Engineer: The target is a family 2 glycosyl transferase from the Terrabacteria group: MSREPHEYGQDEPAQAPPDTAGGDPPPPVDVVLPCLDEASALPWVIERVPPGWRAIVVDNGSTDGSAGIAAELGALVVSEPRRGFGAACHAGLSAATAEFVCFCDCDASLDPALLPQMVERVRVGGADLVLGRRRPVRRGVWPAHARIGNAVVARMLRSRTGVRVRDIGPMRAARRVDLLKLGMTDRRSGYPLETVVRAADAGWRVDEVDVPYLPRSGASKVTGTWRGTWTAVRDMTAVLREPPGPEGVRARGGRP

The starting nanobody, numbered sequentially along its chain, is: QVQLVESGGGLVQAGGSLRLSCGASGTDFGFNSMGWYRQASGKQRELVASILDEGMIYYADSVKGRFTISRDNAKNTVYLQMNSLKPEDTAVYYCKALDKVFFLRWQYWGQGTQVTVSS

Analyst: Every structure and binding effect here is a computed best guess, not a measurement.

Engineer: Give a verdict on D28N+L52F: tighter, looser or the same?

Analyst: Looser, by prediction. Binder Asp28 in CDR1 only grazes target Lys221, and Leu52 in CDR2 sits lightly against target Ser40 and Asp107. The variant has no reliable pose, so crowding by the larger phenylalanine is only a guess.

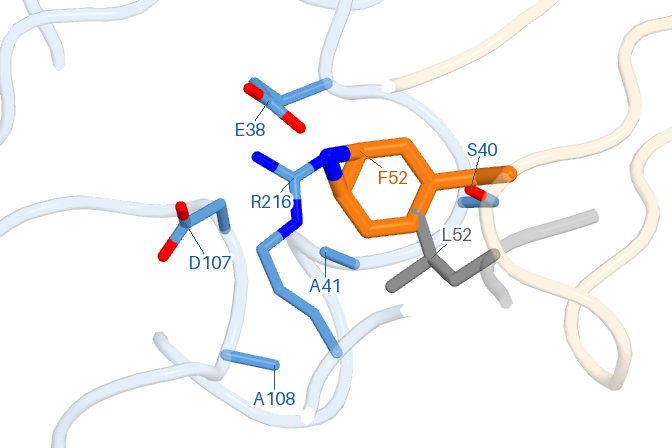
L52F near target Ser40, Ala41 and Asp107, with the old side chain gray, the new one orange and target residues blue. Throughout, dashed lines are the polar contacts of just the one model drawn; a bond that most other predictions lack is treated as absent in the text.

Engineer: True or false: F102Y+L104F binds less tightly than the parent.

Analyst: True, as modelled. In the parent's CDR3, Phe102 packs against target Gly149, Val233 and Met236, and Leu104 against Ser189 and Ala232. The new rings cannot be placed with confidence; this largely nonpolar patch may resist a hydroxyl or extra bulk.

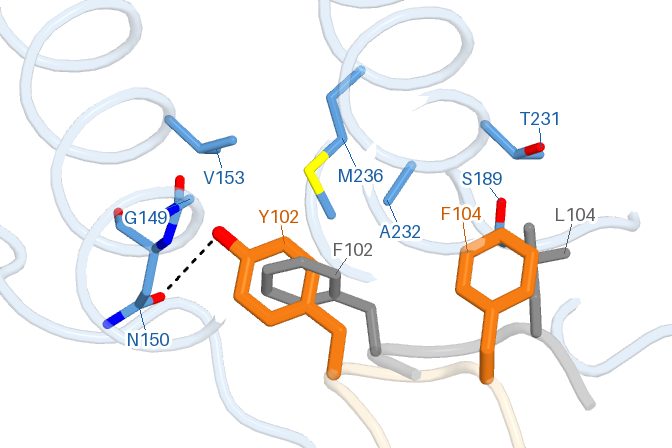
F102Y+L104F among target Gly149, Ser189, Ala232 and Met236.

Engineer: Describe the binding consequence of E54L+L104R.

Analyst: Improvement, the predictions say. In CDR2, Leu54 gives up glutamate's salt bridge to target Arg138, but packs on Ala108, Pro215 and Arg216 and makes a backbone hydrogen bond to Ser217. Binder Arg104 keeps leucine's packing and adds a salt bridge to target Asp235. Either could help, and both enter the parent.

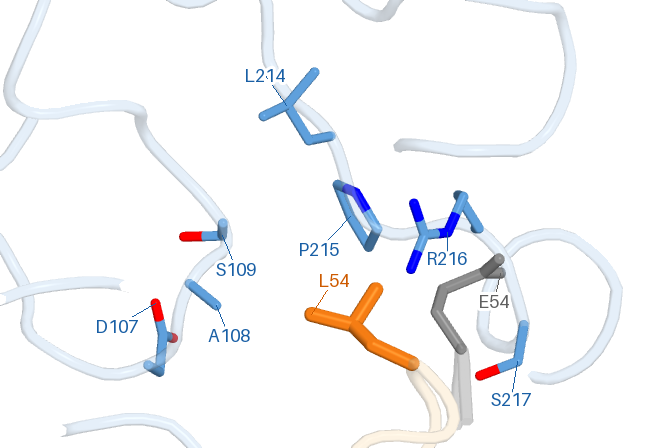
E54L beside target Ala108, Pro215, Arg216 and Ser217.

Engineer: Is F29R+K100S an upgrade or a downgrade?

Analyst: A large predicted downgrade, with no dependable pose. The parent's Phe29 in CDR1 rests on target Gly224 and Thr225, while its Lys100 in CDR3 forms salt bridges with target Glu38 and Asp107. Serine cannot replace that charge, a plausible cost, though Arg29 may contribute.

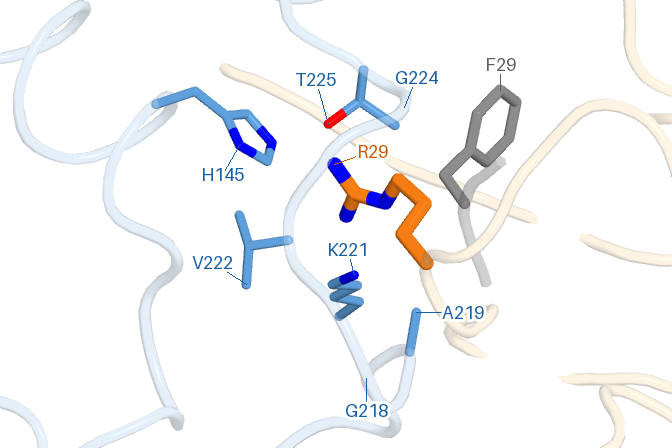
F29R near target Gly224 and Thr225.

Engineer: Would G30Y+F103V strengthen the binder's grip?

Analyst: No, the computed grip is much weaker and the pose uncertain. Binder Gly30 in CDR1 hardly meets the target, but Phe103 in CDR3 fills a pocket lined by target Phe85, Ile168, Pro170, Pro192 and Met236. Valine would probably leave it partly empty, although Tyr30 could also interfere.

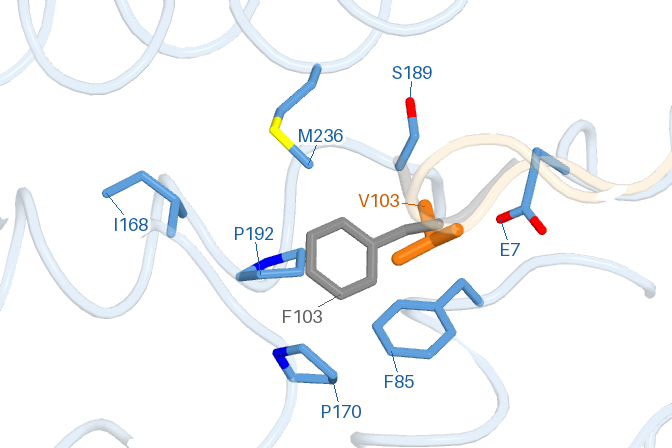
F103V among target Phe85, Ile168, Pro170, Pro192 and Met236.

Engineer: Compare I51N+L54K with the parent: which binds more tightly?

Analyst: The parent, by a wide predicted margin; the variant finds no convincing placement. Lysine would put a positive charge where binder Leu54 packs against target Arg216. Binder Ile51 in CDR2 only brushes target Ser40, so asparagine there might instead unsettle the nanobody's own fold.

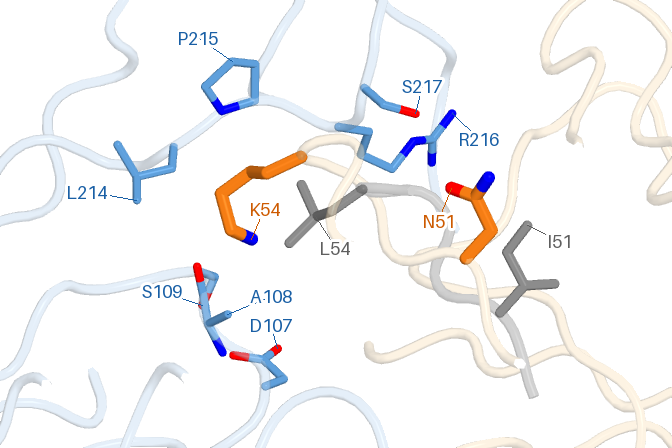
I51N+L54K, with target Ala108, Pro215 and Arg216.

Engineer: What is the verdict on S33Y+Q107Y?

Analyst: Predicted to be looser. Tyr33 in CDR1, like the serine, merely skims target Asp37. Tyr107 in CDR3 keeps glutamine's contact with target Leu36 and adds Asp37. Elsewhere, binder Lys100 swaps target Glu38 for Asp105, and hydrogen bonds to target Ser40 and Asn60 are lost. The rings may disturb neighboring polar contacts.

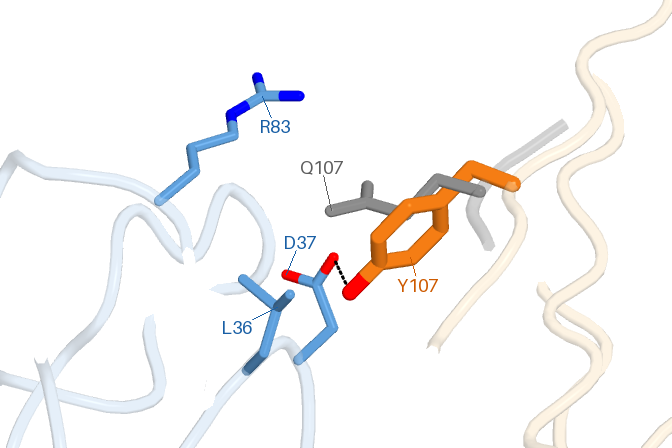
Q107Y beside target Leu36, Asp37 and Arg83.

Engineer: True or false: F102Q+Q107R binds less tightly than the parent.

Analyst: True, far less tightly in the prediction, and without a trustworthy pose. Binder Gln107 lies against target Leu36, while Phe102 nestles between helices carrying target Gly149 and Val233. Polar glutamine seems a poor replacement for that ring, though Arg107's share is unknown.

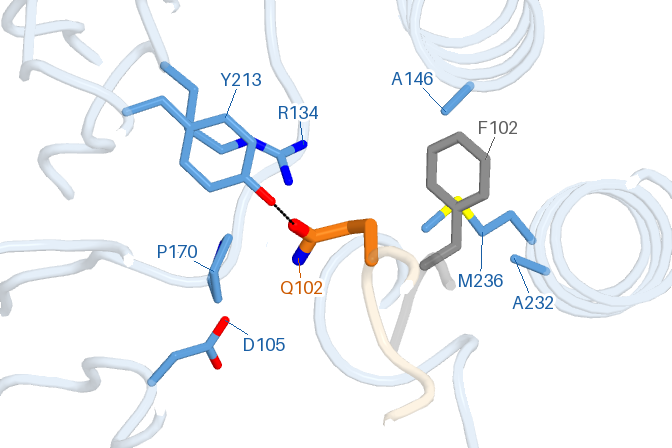
F102Q with target Ala146, Pro170, Ala232 and Met236.

Engineer: What does G30I+W106Y do for binding?

Analyst: Improvement, as computed, and both mutations carry forward. Where glycine barely reaches target Lys221, binder Ile30 makes a backbone hydrogen bond to Arg216, perhaps because the branched residue steadies CDR1. Position 106 in CDR3 only skims target Gly228 with either ring. Some CDR3 contacts disappear, so the contacts explain the gain only partly.

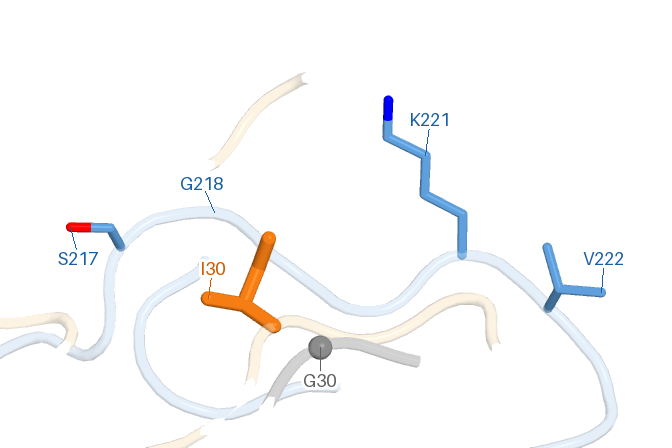
G30I near target Ser217, Gly218 and Lys221.

Engineer: Is K100H+R105F an upgrade or a downgrade?

Analyst: A modelled downgrade. Binder His100 loses lysine's salt bridges to target Glu38 and Asp107 and makes only glancing contact. Phe105 in CDR3 packs on target Leu36 as arginine does. That points toward the shorter, mostly neutral histidine being a poor match for an acidic patch.

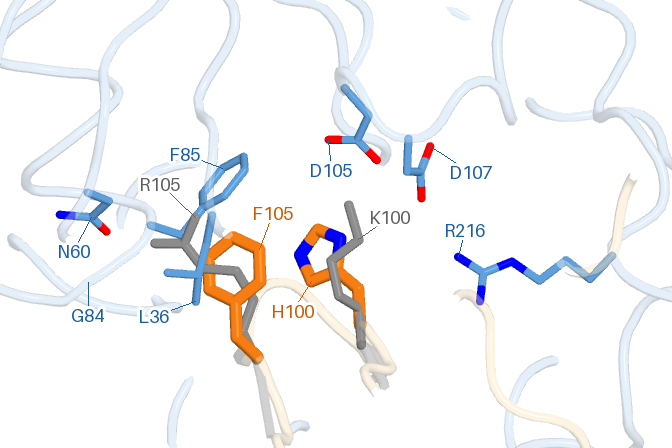
K100H+R105F near target Leu36, Phe85, Asp105 and Asp107.

Engineer: Would M56L+R105Y strengthen the grip?

Analyst: No, predicted binding stays roughly level, and the parent stands. Leu56 in CDR2 keeps methionine's packing on target Trp44 but loses Ala108. Binder Tyr105 still lies on target Leu36. A ring appears tolerable there, which adds to the suspicion on His100 in the previous variant.

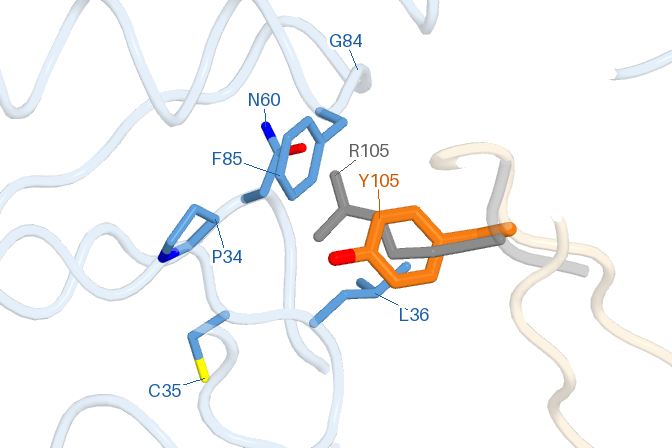
R105Y beside target Leu36, Asn60 and Gly84.

Engineer: Which binds more tightly, F29L+S50T or the parent?

Analyst: The parent is expected to, by far. Its Phe29 now only brushes target Ser220 and Thr225, while its Ser50 in CDR2 hydrogen-bonds to target Ser40. Threonine's extra methyl might crowd that contact, or the phenylalanine might support CDR1. With no credible pose, the cause stays open.

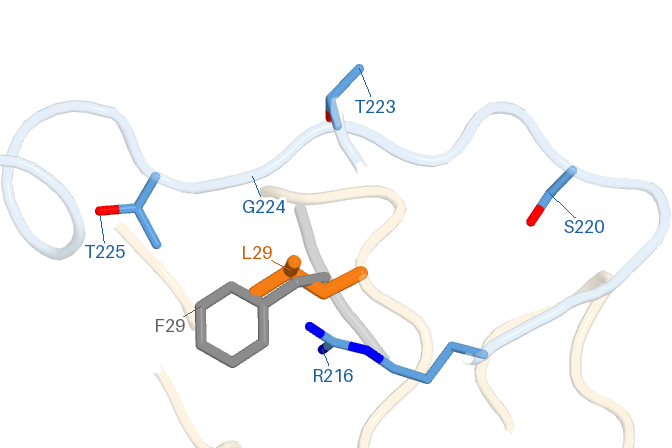
F29L near target Ser220, Gly224 and Thr225.

Engineer: And the verdict on L52N+M56L?

Analyst: Much tighter, by prediction, so this becomes the parent. Binder Asn52 trades leucine's packing on target Ser40 and Ala41 for a hydrogen bond to the Asp107 backbone. Binder Leu56 moves from target Trp44 onto Ser40 and Ala41, making a backbone hydrogen bond to Ser40 as binder Ser50 lets go. CDR1 also gains contacts with target Pro143, Ala219 and Ser220. M56L brings no net gain alongside R105Y, so Asn52 or the pairing probably matters.

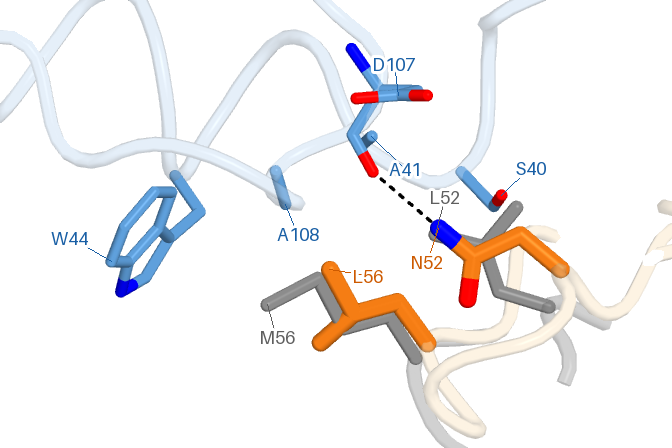
L52N+M56L among target Ser40, Ala41, Trp44 and Asp107.

Engineer: True or false: L98M+R104G binds less tightly than the parent.

Analyst: False; modelled binding is about equal, and the parent stays. Position 98 in CDR3 only grazes target Leu36 to Glu38 either way. Binder Gly104 loses arginine's packing and its salt bridge to target Asp235, but also escapes the like charge of target Arg188. Those effects may cancel, so the bridge looks dispensable.

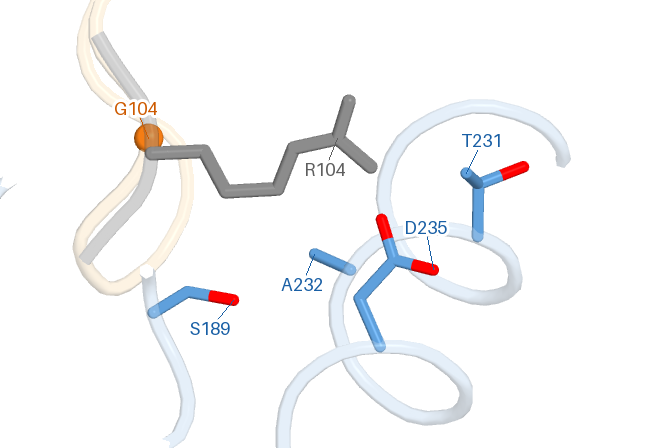
R104G beside target Ser189, Ala232 and Asp235.

Engineer: Give a verdict on the effect of D28N+F102T.

Analyst: Decline, and a steep one as predicted. Binder Asn28 exchanges aspartate's hydrogen bond to target Ser220 for one to the Thr223 backbone. Binder Thr102 loses the ring's packing on target Gly149, Asn150 and Val233, and neighboring Phe103 loses target Ile168. The lost packing is the likelier cause, though neither mutation appears alone.

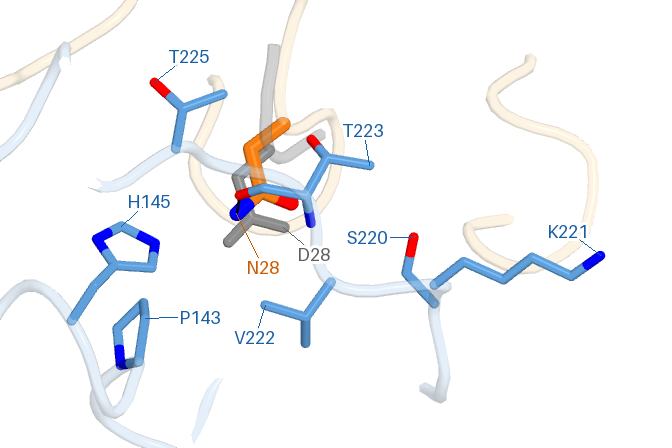
D28N near target Ser220, Val222 and Thr223.

Engineer: Which design comes out best overall?

Analyst: The one carrying G30I+L52N+E54L+M56L+L104R+W106Y, with a confident modelled interface and far better predicted binding than the start: QVQLVESGGGLVQAGGSLRLSCGASGTDFIFNSMGWYRQASGKQRELVASINDLGLIYYADSVKGRFTISRDNAKNTVYLQMNSLKPEDTAVYYCKALDKVFFRRYQYWGQGTQVTVSS

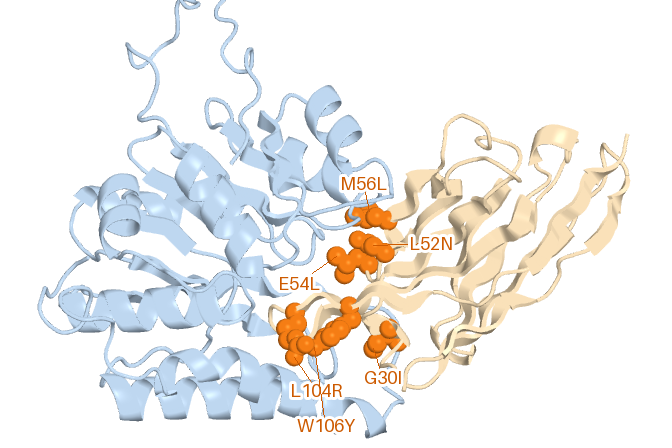
The whole final complex, with the target pale blue, the binder pale orange and side chains that differ from the start as orange spheres.

Engineer: What does this target want from a binder?

Analyst: The predictions favor phenylalanines at binder positions 102 and 103, one between the target helices bearing Gly149 and Val233, the other in the pocket by Phe85 and Pro170. They also favor lysine at 100, facing target Asp107. Binder Lys96 pairs with target Asp37 and Tyr58 packs by Ser40, though neither is varied.

In CDR2, the favored combination is Asn52 bonding to the target backbone, Leu54 against target Ala108 and Arg216, and Leu56 on Ser40 and Ala41. In CDR1, it is Ile30 by target Ala219, with Asp28 bonding to Ser220. Binder positions 98, 104 and 105 look more forgiving.

The predictions discourage smaller or more polar residues at 102 and 103, losing the charge at 100, a ring at 52, lysine at 54 and replacing Phe29. Because every variant pairs mutations, each of these preferences remains an inference.